# Reading the interface between a minibinder and a Dabb family protein

The target is a Dabb family protein from Aquirufa, or possibly one domain of it: MIYHSVFLTFKPDLSGFQQDHFFAEAMKLAQIPGVQEFECLREISPKNNFQYGLIMQFENKDIYQAYTNHPLHVWFVENVWIPSVADFQEIDYLKMS

The starting design is a helical minibinder of 94 residues: SDREIRRELAAVMKRQLALLERRNPDGNSKADFLIHPLRVFIGKAEGGEGEAEHLIELAIDIIHIYRKDVTDPEDLEALRRWERELRRLLRRAQ

The predicted pose of the binder on its target:
Amino acid sequence: MIYHSVFLTFKPDLSGFQQDHFFAEAMKLAQIPGVQEFECLREISPKNNFQYGLIMQFENKDIYQAYTNHPLHVWFVENVWIPSVADFQEIDYLKMS
Amino acid sequence: SDREIRRELAAVMKRQLALLERRNPDGNSKADFLIHPLRVFIGKAEGGEGEAEHLIELAIDIIHIYRKDVTDPEDLEALRRWERELRRLLRRAQ
């Protein structure tokens, strides 16, 4: 099981309406085959500069790669992510047990 | 002209792409995440698809996202130069 996490900060000029749109479109990523336990999360600690997180799980690398290349994901990155995000960090984990 | 702006835009984006590809040989970084969209934007610029103004703005967005991870002074100077070129193109497209 691969745990995929992306932490992000919005552009300073992104309106509340545009932020709501970002999350409405992000929720559609959960419909991509093989995506499990998809969540949008709000950062509540002042320990870093990221504001939000997207987390999800994939059974294996092949399913993760199919997600990355899926037309819905490609569209989201080009039309929603790049225009909205000022900075991000991707961290992928394996469960230790 | 629109065709001339698109040709110049594609040239700048190809330099951005070369920088991202050089810095991400393994494909598991922020650069790898941005390579695919940038290739698509180059194709749209050259193919006459989408709005030139919008594609220029996306190219600038990629610079702003990626520069946060850049520490090499020559790369930072290149990114600054390319952003100035893109902003000149943006003014011509508006």
């Amino acid at each position: 099981m691969i745990y995929h996490s992306v932490f992000l900060t919005f552009k300073p000029d992104l309106s509340g309406f545009q932020q709501d749109h970002f999350f409405a479109e992000a929720m559609k990523l959960a419909q991509i085959p093989g995506v499990q336990e998809f969540e949008c999360l709000r950062e509540i600690s002042p320990k870093n500069n990221f504001q939000y997180g997207l987390i999800m799980q994939f059974e294996n690398k092949d399913i993760y790669q199919a997600y990355t290349n899926h037309p819905l994901h490609v569209w989201f990155v080009e039309n929603v992510w790049i225009p909205s995000v000022a900075d991000f960090q991707e961290i992928d984990y394996l469960k230790m047990s | 002209s629109d065709r001339e702006i698109r040709r110049e835009l594609a040239a700048v984006m190809k330099r951005q792409l070369a920088l991202l590809e050089r810095r991400n040989p393994d494909g598991n970084s922020k650069a790898d995440f941005l390579i695919h969209p940038l290739r698509v934007f180059i194709g749209k610029a050259e193919g006459g698809e989408g709005e030139a103004e919008h594609l220029i703005e996306l190219a600038i967005d990629i610079i702003h996202i990626y520069r946060k991870d850049v520490t090499d002074p020559e790369d930072l100077e290149a990114l600054r130069r390319w952003e100035r070129e893109l902003r000149r193109l943006l003014r011509r497209a508006q």

The site combines a hydrophobic patch (target Val77, Trp81, Ile82, Pro83 and Phe88) with charged neighbors (target Lys11, Glu78 and Asp87). The binder covers it with Phe33, Pro37 and Phe41 from helix 2 and Leu58, Ile62 and Ile65 from helix 3. Salt bridges join binder Lys30 to target Asp87 and binder Asp61 to target Lys11.

Nothing here is measured; all structures and effects on binding are computed. Each step alters the parent sequence, meaning the best binder so far.

## Step 1: Valine 40 to arginine

What is the binding verdict on valine 40 to arginine?

Result: Favorable, with stronger predicted binding. Val40, on helix 2, only grazes target Glu78. The longer arginine lies against target Val74 and Glu78 and forms a salt bridge with the latter, so both reach and charge may help. Arg40 is carried forward.

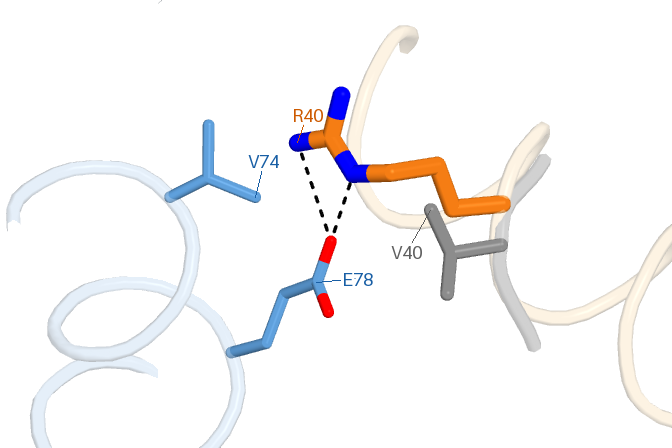
Valine 40 to arginine, with the old side chain gray, the new one orange, and target Val74 and Glu78 blue. These views use one predicted model apiece and draw its polar contacts as dashes; the description keeps to bonds found in a majority of the models.

## Step 2: Proline 37 to glutamine, phenylalanine 41 to leucine

Do proline 37 to glutamine and phenylalanine 41 to leucine together tend to improve or spoil binding?

Result: They tend to improve predicted binding. Gln37 touches target Val77 and Ile82, where the parent's proline touches only Ile82. Leu41 gives up phenylalanine's packing against target Glu78 and Ile82 and just brushes Glu78.

Elsewhere, binder Ser29 and His54 gain hydrogen bonds to the target backbone at Glu90 and Glu78, respectively, and packing against Glu78 passes from binder Arg40 to Leu58. Removing a proline and a bulky ring from helix 2 may let the binder settle differently, but neither substitution can be credited alone. Both join the parent sequence.

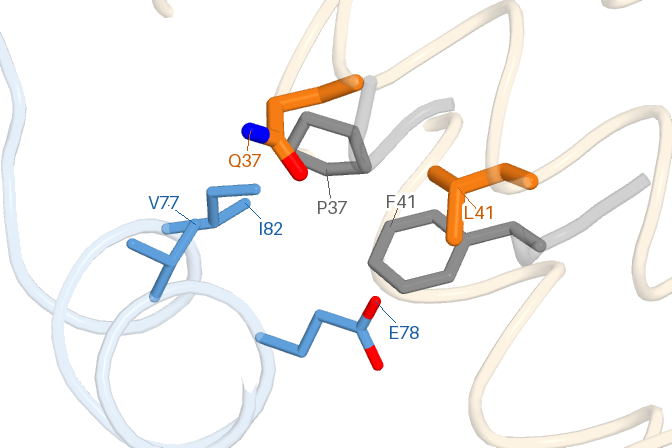
Proline 37 to glutamine and phenylalanine 41 to leucine, with target Val77, Glu78 and Ile82.

## Step 3: Lysine 44 to glutamate

Would you estimate that lysine 44 to glutamate improves, impairs or maintains binding?

Result: It likely maintains binding, by prediction. On helix 2, a salt bridge to target Glu78 gives way to two neighboring negative charges. The contacts do not explain this tolerance, though binder Arg40 may be partner enough for Glu78. Lys44 stays.

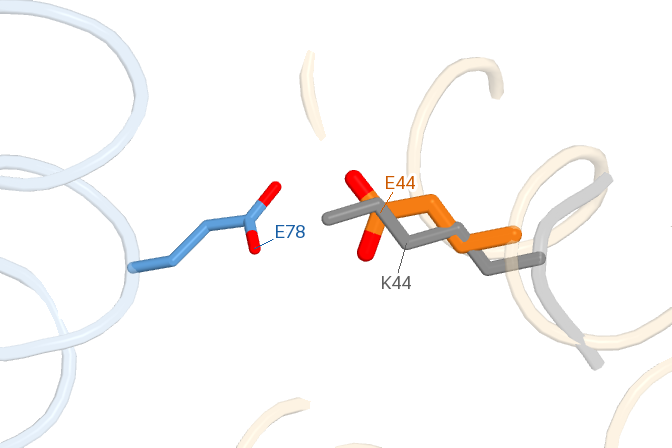
Lysine 44 to glutamate, beside target Glu78.

## Step 4: Arginine 15 to lysine

Does the arginine 15 to lysine variant bind less or more avidly than the parent sequence?

Result: About equally avidly, as modelled. Both residues are positive, and neither makes lasting contact with the target from helix 1. Arg15 is retained.

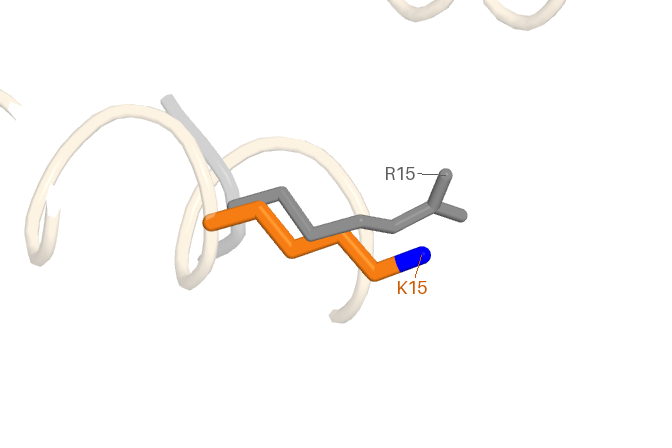
Arginine 15 to lysine, with no target residue near enough to draw.

## Step 5: Isoleucine 65 to methionine

Does the isoleucine 65 to methionine variant outperform the parent sequence?

Result: No, predicted performance is on par. Both side chains reach from helix 3 to target Phe88, suggesting that a flexible hydrophobic chain covers this ring about as well as a branched one. Ile65 stays.

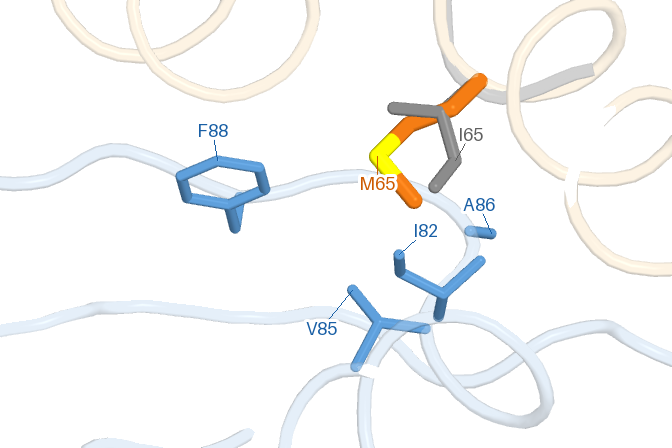
Isoleucine 65 to methionine, with target Ile82, Val85, Ala86 and Phe88.

## Step 6: Proline 25 to threonine

What is the verdict on proline 25 to threonine?

Result: Indifferent, with no real change in computed binding. Threonine should allow this binder loop more freedom, but neither residue steadily engages the target. The parent sequence stands.

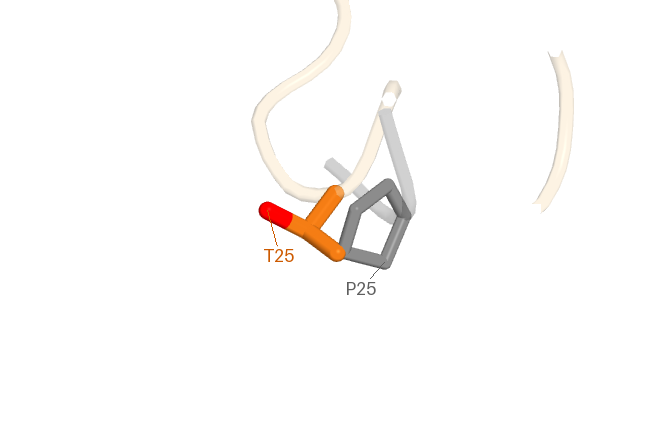
Proline 25 to threonine, with no target residue in drawing range.

## Step 7: Arginine 88 to glutamate

Does changing the binder's arginine 88 to glutamate tend to improve or spoil binding?

Result: It seems to do neither in the prediction. This helix 4 position has no persistent target contact with either charge, which probably explains the indifference. Arg88 remains.

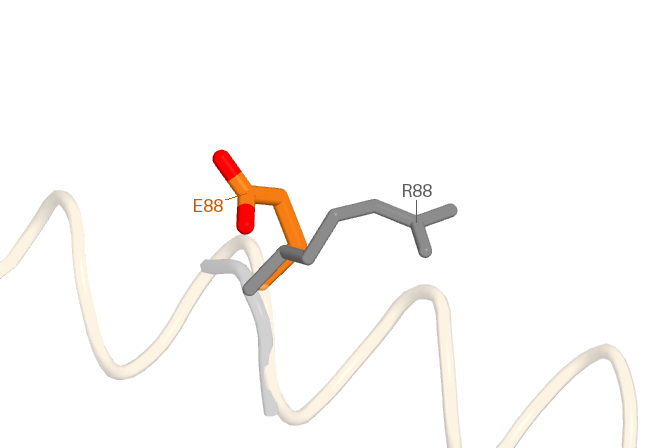
Arginine 88 to glutamate, with no target residue close enough to show.

## Step 8: Glutamine 37 to valine

Is glutamine 37 to valine likely to improve, impair or maintain binding?

Result: It is expected to maintain it. Glutamine rests against target Val77 and Ile82, whereas the shorter valine only skims Val77. Binder Leu41, a turn along helix 2, gains packing against target Glu78 and may offset the loss. Gln37 is kept.

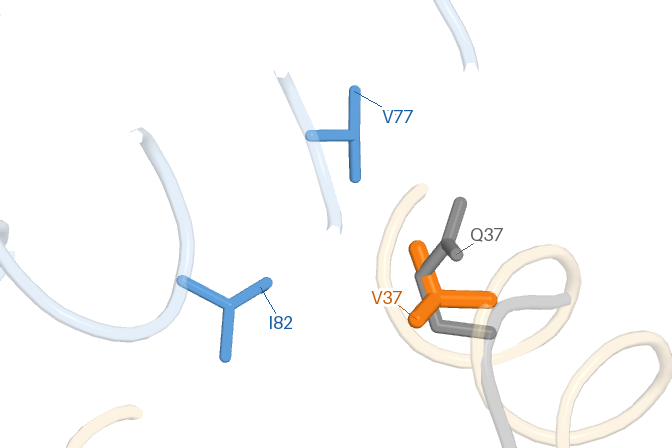
Glutamine 37 to valine, with target Val77 and Ile82.

## Step 9: Serine 29 to arginine

With serine 29 to arginine, is the target bound less or more avidly?

Result: About equally avidly, by computation. Ser29, on helix 2, touches target Glu90 and hydrogen-bonds to its backbone. Arginine keeps the packing but trades that bond for salt bridges to target Glu90 and Asp92. The trade may be even because water competes for surface charges. Ser29 stays.

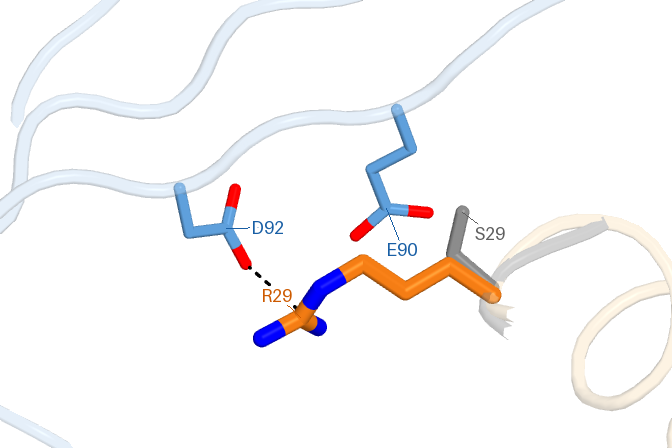
Serine 29 to arginine, with target Glu90 and Asp92.

## Step 10: Serine 1 to glycine, arginine 23 to glycine

Does a variant with serine 1 to glycine and arginine 23 to glycine outperform the parent sequence?

Result: No, the two are predicted to be on par. Neither position, at the chain's start or in helix 1, holds a target contact before or after. Binder Asp69 no longer sits close to the like charge of target Asp87, without evident benefit. Neither glycine is adopted.

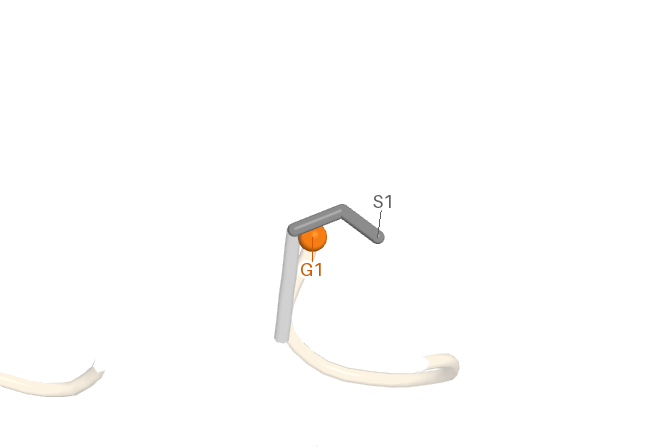
Serine 1 to glycine, with no target residue near enough to appear.

## Step 11: Lysine 30 to arginine, arginine 40 to histidine

What is the binding verdict on lysine 30 to arginine with arginine 40 to histidine?

Result: Unfavorable, with far weaker predicted binding. On helix 2, Arg30 preserves lysine's salt bridge to target Asp87 and packing against target Phe88, and adds a hydrogen bond to the Phe88 backbone. His40 loses contact with target Val74 and offers target Glu78 a hydrogen bond in place of a salt bridge. Given step 1, losing Arg40 is the likelier cause, although the pair is not separated. Both substitutions are dropped.

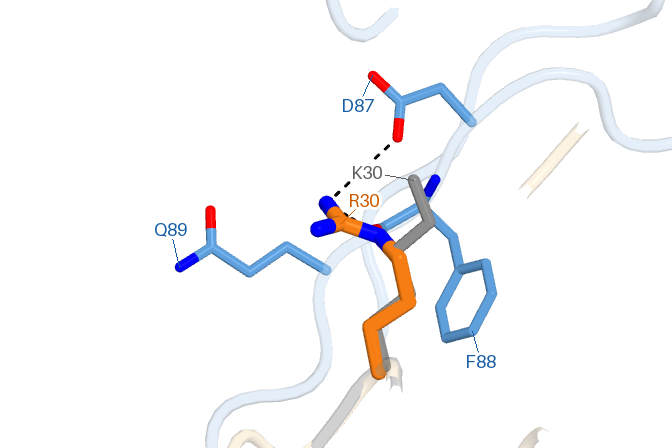
Lysine 30 to arginine, with target Asp87, Phe88 and Gln89.

## Step 12: Phenylalanine 33 to isoleucine, isoleucine 65 to tyrosine

Do phenylalanine 33 to isoleucine and isoleucine 65 to tyrosine tend to improve or spoil binding?

Result: They spoil predicted binding severely. In the parent sequence, Phe33 nestles against target Val77, Trp81 and Phe88, and binder Ile65 also meets Phe88. The variant cannot be placed reliably on the target, so its contacts are unknown. Ile33 might underfill the patch, or Tyr65 might crowd it. Neither is kept.

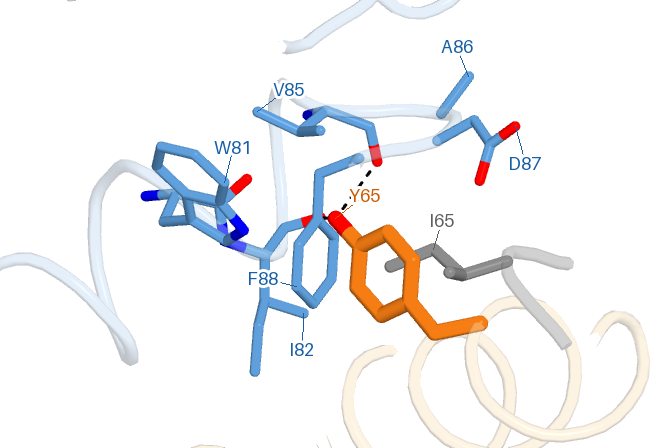
Isoleucine 65 to tyrosine, with target residues including Trp81, Ile82 and Phe88.

## Step 13: Phenylalanine 33 to tyrosine

Would you expect phenylalanine 33 to tyrosine to improve, impair or maintain binding?

Result: It likely impairs binding, as modelled. Both rings touch target Val77, Trp81 and Phe88, so the contacts alone give no reason. One inference is that the added hydroxyl sheds water in this hydrophobic patch without finding a hydrogen-bond partner. Phe33 stays.

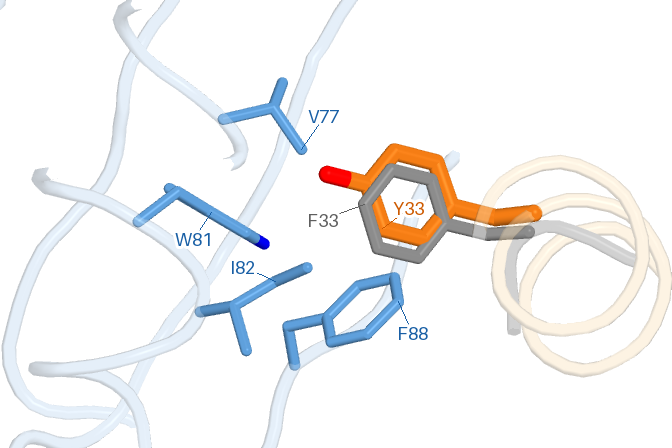
Phenylalanine 33 to tyrosine, with target Val77, Trp81, Ile82 and Phe88.

## Step 14: Alanine 31 to glutamate, histidine 54 to aspartate

Does a variant with alanine 31 to glutamate and histidine 54 to aspartate bind less or more avidly than the parent sequence?

Result: Less avidly, by prediction. Position 31, on helix 2, has no stable target contact either way. His54, on helix 3, hydrogen-bonds to target Asn79 and the backbone of target Glu78, and the shorter, negative aspartate loses both bonds. That is a plausible cause, though an indirect effect of binder Glu31 cannot be excluded. The parent sequence stands.

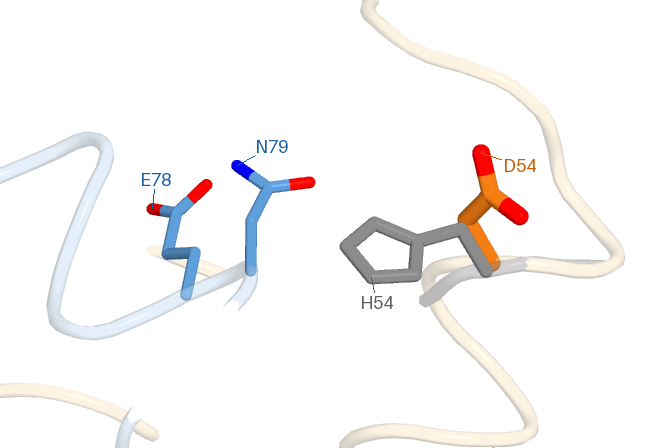
Histidine 54 to aspartate, with target Glu78 and Asn79.

## Step 15: Lysine 68 to tyrosine

Is it fair to say that the lysine 68 to tyrosine variant outperforms the parent sequence?

Result: No, computed binding is on par. This helix 3 position shifts its contact from target Asp87 to Ala86, while binder Phe33 gains contact with target Ile82. A positive charge seems dispensable here, but Lys68 remains.

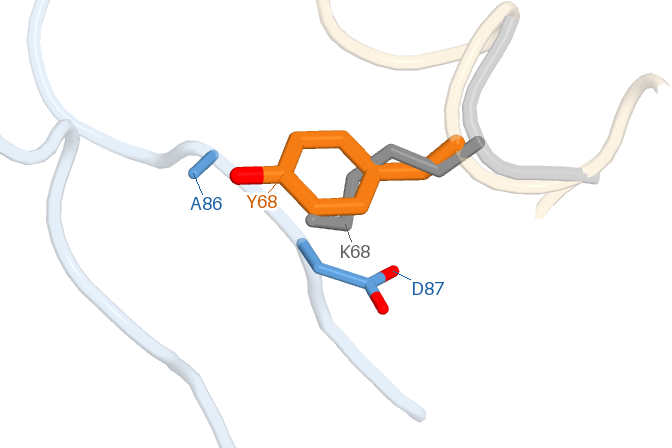
Lysine 68 to tyrosine, with target Ala86 and Asp87.

## Step 16: Histidine 54 to aspartate, leucine 58 to lysine

What is the verdict on histidine 54 to aspartate with leucine 58 to lysine?

Result: Unfavorable, with weaker predicted binding. Asp54 again forfeits the hydrogen bonds to target Glu78 and Asn79. A turn along helix 3, Leu58 covers target Glu78, Ile82 and Pro83; lysine retains only the Ile82 packing and hydrogen-bonds to the Glu78 backbone. Both Asp54 variants fare worse, which casts suspicion on it, but it is never tested alone, and lost hydrophobic cover may also matter. Neither substitution is adopted.

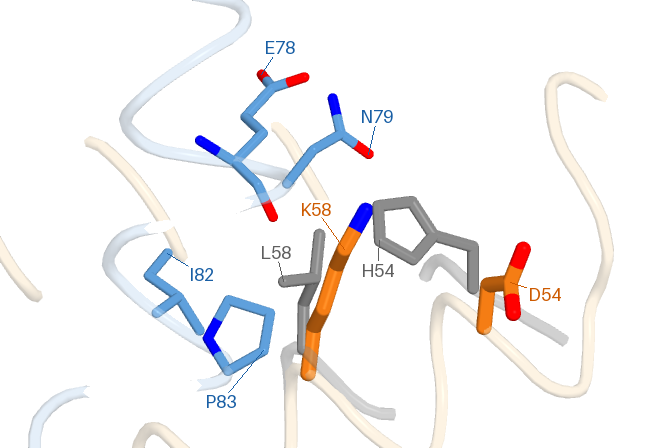
Leucine 58 to lysine and histidine 54 to aspartate, with target Glu78, Asn79, Ile82 and Pro83.

## The resulting design

The best design comes from step 2 and carries valine 40 to arginine, proline 37 to glutamine and phenylalanine 41 to leucine. Its predicted binding is far better than that of the starting design, and its interface is modelled with confidence.

Its sequence is: SDREIRRELAAVMKRQLALLERRNPDGNSKADFLIHQLRRLIGKAEGGEGEAEHLIELAIDIIHIYRKDVTDPEDLEALRRWERELRRLLRRAQ

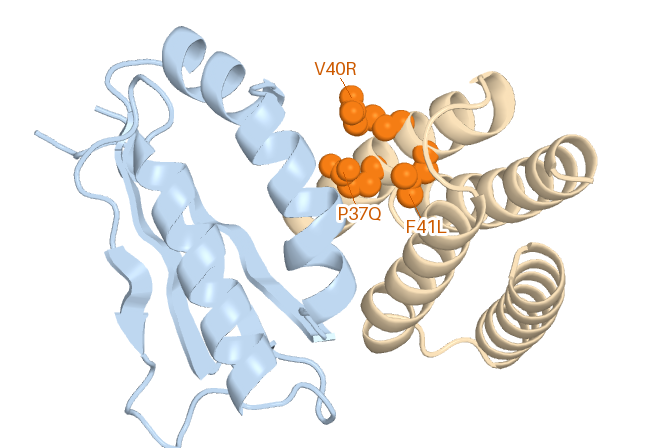
The whole final complex, with the target pale blue, the binder pale orange, and side chains that differ from the start as orange spheres.

## What does this target want from a binder?

The predictions favor a hydrophobic center, with binder Phe33 against target Val77, Trp81 and Phe88. Binder Leu58 and Ile62 cover target Ile82, and either isoleucine or methionine at binder position 65 suits target Phe88.

Around that center, they favor polar side chains with enough reach: binder Arg40 for target Val74 and Glu78, and probably binder His54 for target Asn79 and the Glu78 backbone. Binder Gln37 and Leu41 are favored as a pair, with valine also acceptable at 37. More salt bridges are not automatically better, since adding them at binder position 29 or removing one at 44 changes little.

In the binder, the predictions argue against tyrosine at 33, against Asp54 paired with Glu31 or Lys58, and most strongly against Arg30 with His40 and Ile33 with Tyr65.